# Tuning a minibinder against a flavodoxin-like protein

The target is a flavodoxin-like domain-containing protein from Lactobacillaceae: MNKQVVYFSNSGNNKRLAQRIADYNGLSAIPIIPTNTYPSNYHELTSRARQERFHHIDVQIHPVKLAKNTDTLILVSPIWYADLPRPVITFLKQLQRPYQRIIFVSDKFMLGFGFCRRTLRKYVPSSTNIEMIAATSNDFSTIISILKNS

The starting binder has 69 residues: NEFKRELKKLEKRFKYYRDIYAELEDLLEKGGDGGVDPEEIIEDLKEVKKFLKNVEKQMKKLIKEELNK

Here is the predicted structure of the unmutated complex.
């Protein structure tokens, strides 16, 4: 009830993870959808993601409608070139109100969270508590832990 | 085995950040081409250096612990 699940996913793994988290909370998972669809070809995708990351390219997204009465944002996303994908940054820039808590969740991150915490902190108020969680869609103990803490 | 698995994880992470560092160095050498502020690139380089040092520390600790078995 006091929680909102928002996700970005290109390959589907983080979509599945977001849906599992939302289901456990009785919520819908709300997608971040870029207006210019990413290519399905791996080389073209990684080339575009790399350019966007290193050149700080602004990526437009379709509007995301959020409930007004939530205090916790559960943000599920892949990590691209050690940072948040640019569509996720656009989403963060568009937030109209502070959250008490943001829980960032990412699938299969053997590489660590990179710059993600710093980037989240840049776009949210200092009063917002930021938590970082690694999980896969099959990691029920971690998904349950998100329920308990959110 | 657990040691091999953990060391491989750390080595993969080190290589990943080293490659990011190389990309940032190349971008800085080109004067922040594409409108990126050189000061932002320098800040990113400082952070990646911290990530690399942390991973190196973890690898050294893991190896030391294994040698002391």
């Amino acid at each position: 009830m006091n929680k909102q699940v928002v996700y970005f996913s290109n390959s589907g793994n983080n979509k599945r993870l977001a849906q599992r988290i939302a289901d456990y909370n009785g919520l819908s998972a709300i997608p971040i959808i870029p207006t210019n669809t990413y290519p399905s070809n791996y080389h073209e995708l990684t080339s575009r993601a790399r350019q966007e990351r290193f050149h700080h390219i602004d990526v437009q997204i379709h509007p995301v409608k959020l409930a007004k009465n939530t205090d916790t944002l559960i943000l599920v996303s892949p990590i691209w070139y050690a940072d948040l994908p640019r569509p996720v940054i656009t989403f963060l820039k568009q937030l109209q109100r502070p959250y008490q808590r943001i829980i960032f969740v990412s699938d299969k991150f053997m590489l660590g969270f990179g710059f993600c915490r710093r980037t989240l902190r840049k776009y949210v108020p200092s009063s917002t508590n930021i938590e970082m969680i690694a999980a896969t869609s099959n990691d029920f103990s971690t998904i349950i832990s998100i329920l308990k803490n959110s | 085995n657990e040691f091999k698995r953990e060391l491989k994880k750390l080595e993969k992470r080190f290589k990943y950040y080293r490659d990011i560092y190389a990309e940032l160095e190349d971008l800085l050498e080109k004067g922040g081409d594409g409108g990126v502020d050189p000061e932002e690139i320098i800040e990113d380089l400082k952070e990646v250096k911290k990530f690399l040092k942390n991973v190196e520390k973890q690898m050294k600790k893991l190896i030391k612990e294994e040698l002391n078995k």

The binder's two helices and connecting loop face a target site combining helical residues (Arg50, Arg53, Phe54, His55, Phe115, Arg118) with loops (His56, Tyr81, Ala82, Phe109 to Gly114). All structures and outcomes here are computed, not measured. Each mutant alters the baseline, the best binder so far.

## 1. Leu27→Phe, Glu43→Tyr, Phe51→Leu

Is binding lost with these mutations?

Yes, predicted binding declines. Leu27 rests on target Phe54, Phe51 covers target Gly114 and Phe115, and Glu43 grazes target Arg118. The mutant cannot be placed reliably, so the responsible change is unclear.

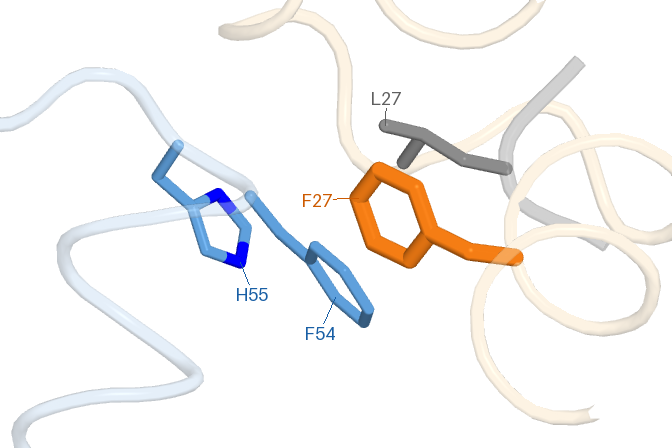
Leu27→Phe near Phe54 and His55, with the old side chain gray, the new orange and target residues blue. Each close-up shows one of several predicted models, with close polar atoms joined by dashes; the text counts only contacts that most of the models share.

## 2. Ile20→His, Glu47→Gln

Does this mutant at least match the baseline?

No, it is predicted to fall short, with an uncertain binding position. Ile20 sits against target Phe54, Tyr81 and Ala82, a nonpolar patch that may disfavor polar histidine. Glu47, on target Phe115, also loses its charge.

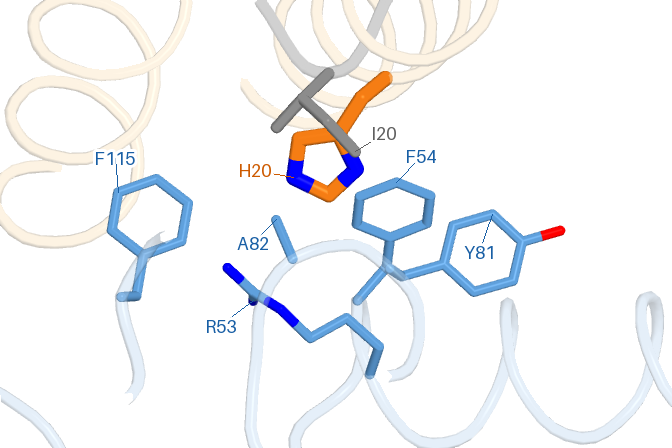
Ile20→His near target Phe54, Tyr81 and Ala82.

## 3. Arg13→Thr, Ile20→Tyr, Val36→Leu

Does this mutant gain or lose affinity?

It loses predicted affinity and docks ambiguously. Threonine may be too short to replace Arg13's hydrogen bond to the target's Met110 backbone. Tyrosine could crowd Ile20's patch, while leucine enlarges the loop residue touching target His55.

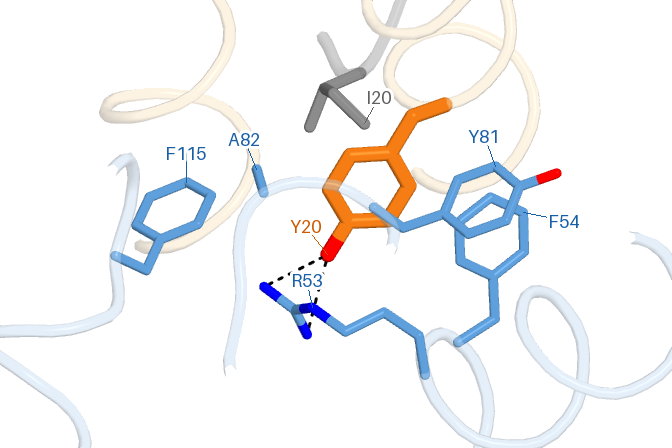
Ile20→Tyr near target Phe54, Tyr81 and Ala82.

## 4. Leu27→Tyr, Glu40→Leu

Are these mutations likely to make the binder stickier?

No, it is predicted to be less sticky, without a dependable fit. Leucine cannot reproduce Glu40's hydrogen bond to target His56, and a ring at 27 may sit poorly against target Phe54.

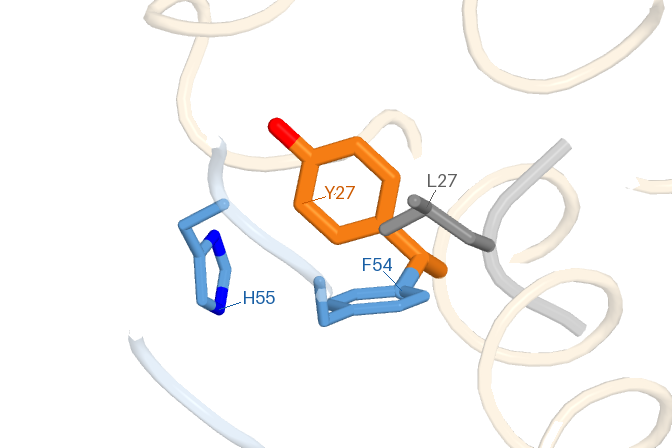
Leu27→Tyr near target Phe54 and His55.

## 5. Lys12→Tyr, Leu24→Arg

Does this pair cost any binding?

Yes, modelled binding weakens and the placement becomes doubtful. Lys12 only brushes target Leu111, whereas Leu24 leans on target Phe54. Arginine there plausibly brings unwelcome charge to a nonpolar contact near target Arg53.

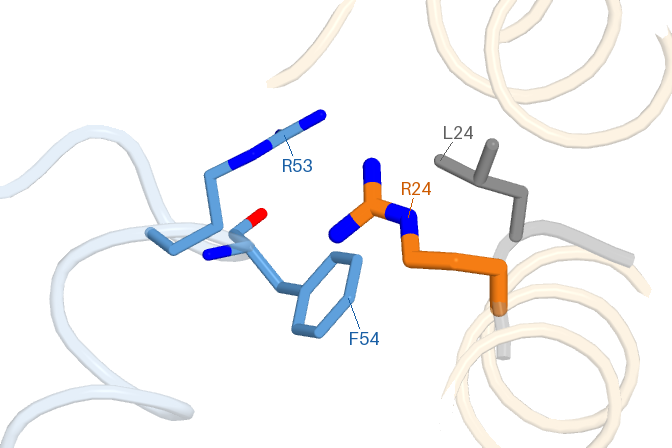
Leu24→Arg near target Arg53 and Phe54.

## 6. Asp33→Ser, Gly35→His

Is this mutant at least as good as the baseline?

Yes, it is predicted to surpass it, and becomes the baseline. In the binder's loop, Asp33 only skims target His55, but serine nestles against it and forms a hydrogen bond. His35 adds light contact with target His56. These gains apparently outweigh losing Glu40's hydrogen bond to His56 and Asp44's salt bridge to target Arg53.

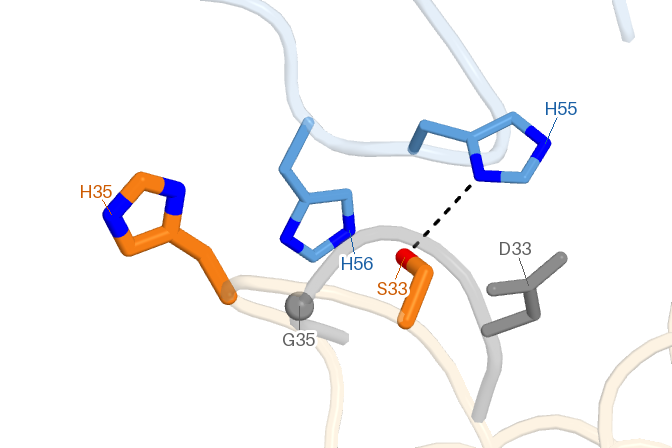
Asp33→Ser and Gly35→His near target His55 and His56.

## 7. Glu6→Leu, Lys8→Arg, Tyr16→Ile

Which way does affinity move with these mutations?

Predicted affinity falls. Leu6 gains contact with target Met110, and position 8 stays unengaged. Ile16 gives up tyrosine's hydrogen bonds to the target's Tyr81 and Ala82 backbone and makes no stable contact here. Binder Tyr17 also loses its bond to target Gly114, suggesting wider loosening.

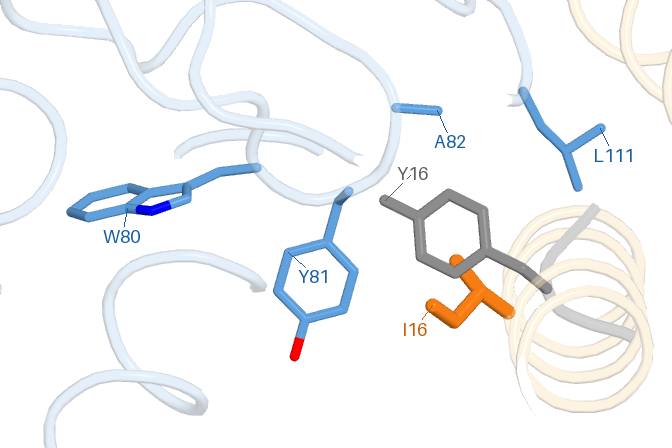
Tyr16→Ile near target Tyr81, Ala82 and Leu111.

## 8. Glu23→Trp, Glu47→Leu

Should these mutations tighten the binder's grip?

No, the predicted grip weakens. Trp23 still lies against target Arg50 and Phe54, and Leu47 against target Phe115. The salt bridge from Glu23 to Arg50 disappears, however, and greasier side chains apparently fail to compensate.

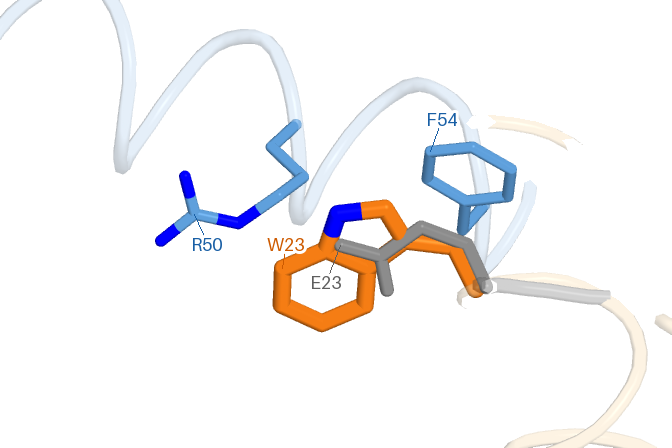
Glu23→Trp near target Arg50 and Phe54.

## 9. Glu23→Asp, Glu43→Asp

Is binding lost when both acids are shortened?

Yes, computed binding declines. Asp23 keeps the salt bridge to target Arg50 and the contact with target Phe54, but no longer packs against Arg50. Asp43 remains marginal at target Arg118. Glutamate's length may therefore matter alongside its charge.

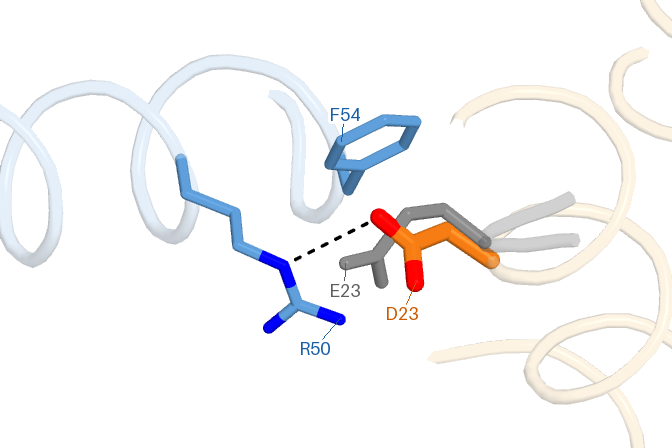
Glu23→Asp near target Arg50 and Phe54.

## 10. Lys12→Asn, Asp44→Ile

Does this mutant hold level with the baseline?

No, it is predicted to fall far short, with no trustworthy docking. Asp44 touches target Phe115 and pairs with target Arg118, a salt bridge isoleucine cannot form. That seems costlier than changing the peripheral Lys12.

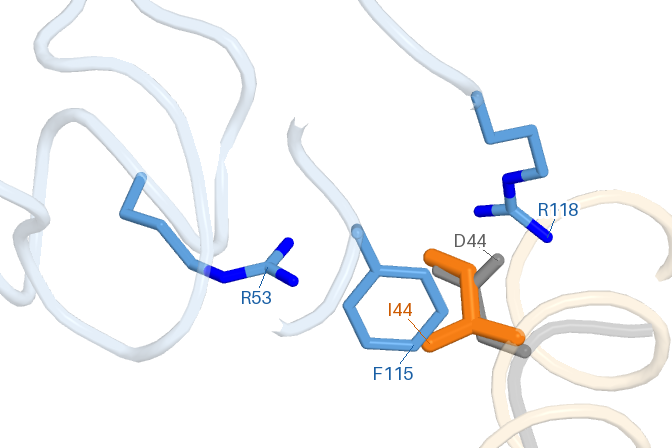
Asp44→Ile near target Phe115 and Arg118, overlaid on the baseline's pose.

## 11. Glu43→Asn, Phe51→Ala

Does affinity rise or fall with this pair?

Predicted affinity falls sharply, and the placement is unresolved. Glu43 scarcely reaches the target, so suspicion falls on Phe51. Its ring covers target Gly114 and Phe115, a surface alanine would probably leave bare.

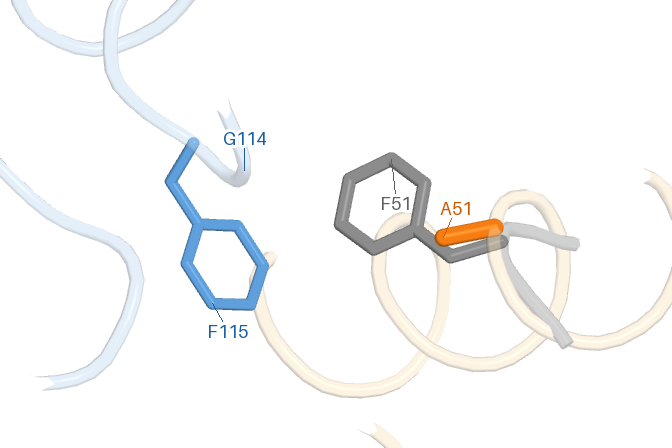
Phe51→Ala near target Gly114 and Phe115.

## 12. Glu40→Asp, Glu43→Gln

Is this mutant likely to be stickier?

No, it is modelled as less sticky. Asp40 loses a faint contact with target His56, while Gln43 still grazes target Arg118, now without a complementary charge. Binder Ser33's hydrogen bond to target His55 also vanishes, possibly through a loop shift.

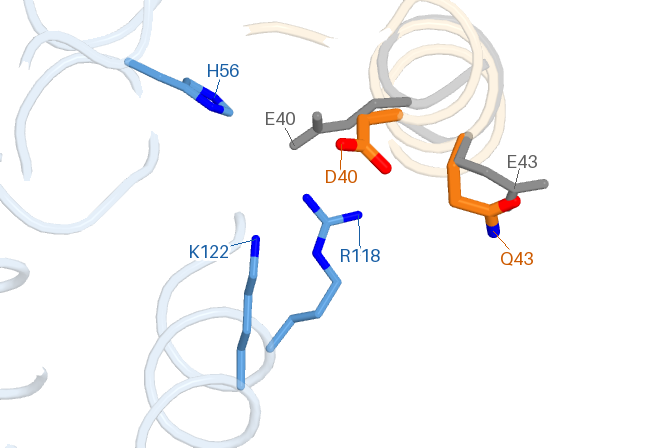
Glu40→Asp and Glu43→Gln near target His56 and Arg118.

## 13. Leu24→Phe, Lys61→Gln

Do these mutations weaken binding?

No, predicted binding improves, giving a new baseline. Leu24 reaches only target Phe54, whereas phenylalanine spans Phe54 and Phe115, linking the site's aromatic patches. Position 61 makes no lasting target contact either way, so the ring is the likelier contributor.

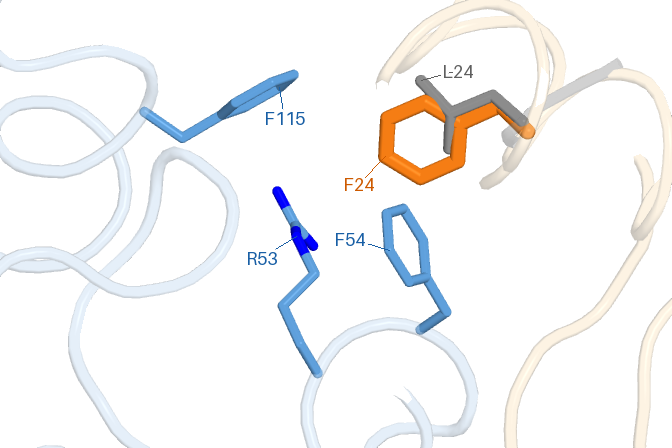
Leu24→Phe near target Phe54 and Phe115.

## 14. Tyr16→Phe, Val36→Phe

Does this mutant measure up to the baseline?

No, it is predicted to be much weaker. Phe16 retains its packing but lacks the hydroxyl to bond with the target's Ala82 backbone. Phe36 loses valine's hold on target His55 and His56, perhaps through excess bulk. Extra packing by binder Phe24 and Leu27 does not rescue it.

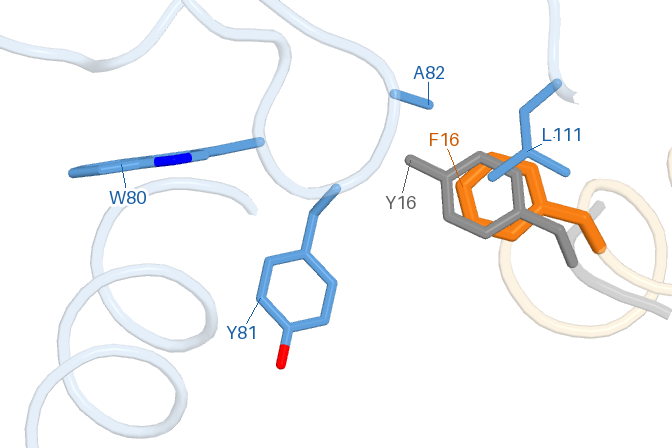
Tyr16→Phe near target Tyr81, Ala82 and Leu111.

## 15. Glu23→Ala, Phe24→His, Glu40→Leu

Is affinity gained or lost here?

Much predicted affinity is lost, along with any convincing fit. The mutations remove the groups that bond to target Arg50 and His56, and put a polar ring between target Phe54 and Phe115. Any could contribute.

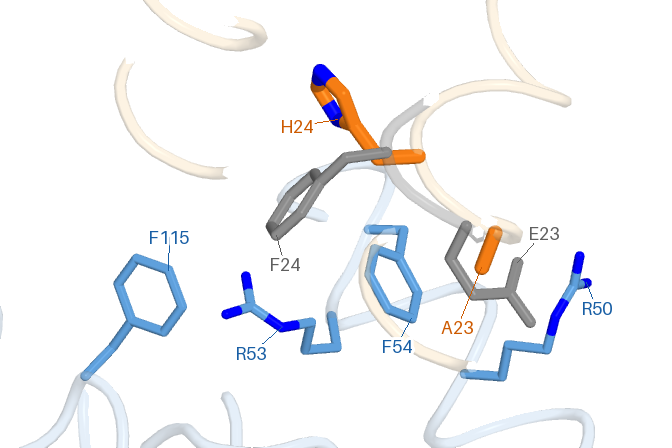
Glu23→Ala and Phe24→His near target Arg50, Phe54 and Phe115, overlaid on the baseline's pose.

## 16. Arg13→Leu, Phe24→Met

Should this pair make the binder stickier?

No, it is expected to be far less sticky. Leu13 touches target Met110 and Leu111 but forfeits arginine's backbone hydrogen bond. Met24 still reaches target Phe54 and Phe115, though a flexible chain may fit them less well than a ring. Packing by binder Lys9 and Glu23 also diminishes.

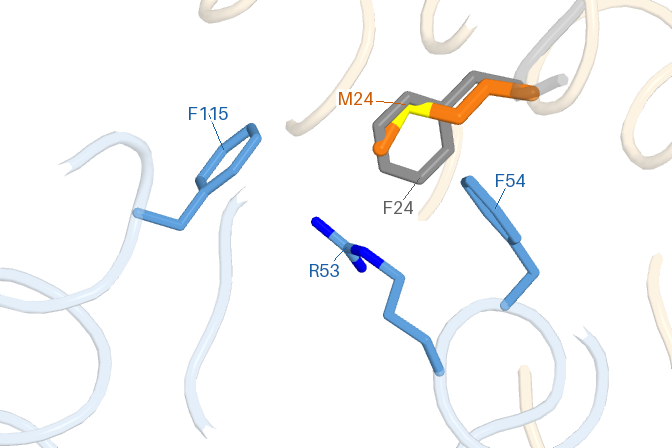
Phe24→Met near target Phe54 and Phe115.

## 17. Arg13→Gln, His35→Asn

Is binding lost with these mutations?

No, predicted binding strengthens, and both enter the baseline. Gln13 bonds to the target's Leu111 backbone, replacing arginine's bond to Met110. Asn35 turns histidine's glancing contact into packing and a backbone hydrogen bond at target His56. Amides seem well suited to these loops, although binder Lys9 leaves Met110.

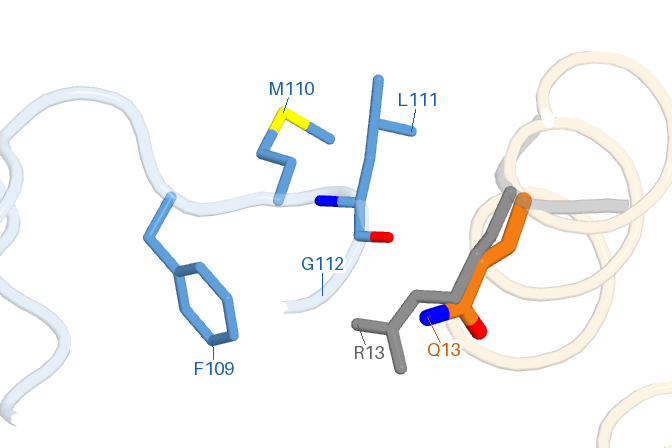
Arg13→Gln near target Phe109, Met110 and Leu111.

## 18. Tyr16→Ile, Ile20→Val, Asp26→Lys

Does this mutant reach the baseline's standard?

Yes, it is predicted to exceed it, and replaces it. Ile16 trades tyrosine's bond to target Ala82 for packing on target Met110. Val20 keeps target Phe54 and Tyr81 but releases Ala82, which binder Tyr17 now touches. Binder Gln13 gains target Phe109 and Met110, while position 26 remains unengaged.

Smaller side chains may let the first helix settle differently. Tyr16→Ile also appears in the weaker mutant 7, so its value may depend on its neighbors.

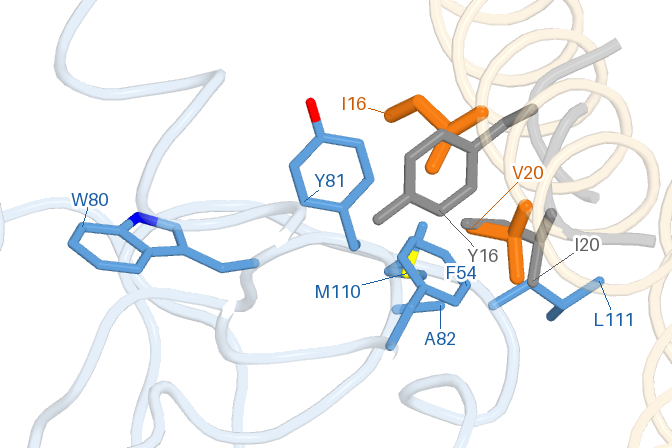
Tyr16→Ile and Ile20→Val near target Phe54, Tyr81, Ala82 and Met110.

## 19. Val20→Ala, Glu47→Phe

Does this mutant gain or lose affinity?

It loses predicted affinity heavily and finds no clear placement. Alanine may be too small to fill Val20's space against target Phe54 and Tyr81. A ring replacing Glu47 could also crowd target Phe115.

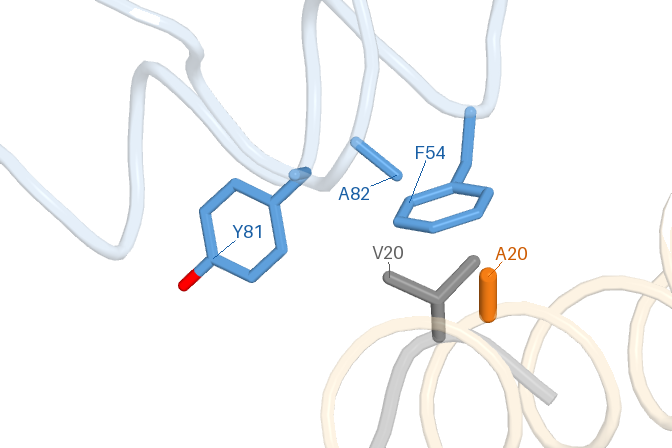
Val20→Ala near target Phe54, Tyr81 and Ala82.

## What does this target want from a binder?

Mutant 18 is best overall, with a confidently modelled interface and far better predicted binding than the start: NEFKRELKKLEKQFKIYRDVYAEFEKLLEKGGSGNVDPEEIIEDLKEVKKFLKNVEKQMKQLIKEELNK

It carries Arg13→Gln, Tyr16→Ile, Ile20→Val, Leu24→Phe, Asp26→Lys, Asp33→Ser, Gly35→Asn and Lys61→Gln.

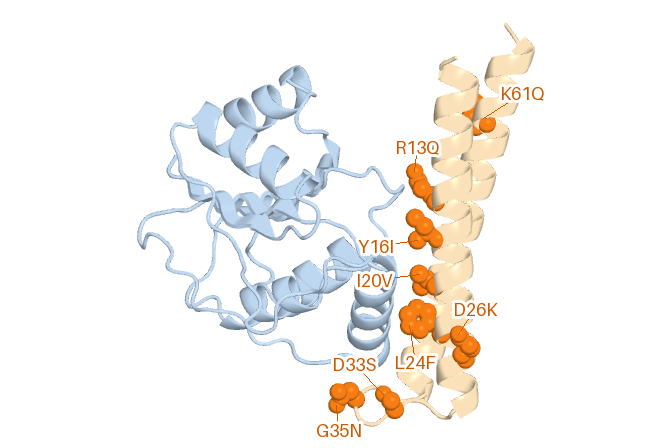
The final complex, with the target pale blue, the binder pale orange and changed side chains as orange spheres.

Because mutations come in groups, individual preferences are inferences. The predictions favor a nonpolar center: binder Phe24 spanning target Phe54 and Phe115, Val48 and Phe51 on Phe115, medium-sized Val20 against target Tyr81, and Ile16 on target Met110.

Around it, they favor hydrogen bonds to the target's backbone, from Gln13 to Phe109 and Leu111, Tyr17 to Leu111 and Gly114, and Asn35 to His55 and His56, with compact Val36 alongside. Binder acids Glu23 and Asp44 pair with target Arg50 and Arg118.

The predictions discourage removing those acids, shortening Glu23, shrinking Phe51, placing rings or alanine at 20, adding bulk at 27 or 36, and putting polar or flexible side chains at 24.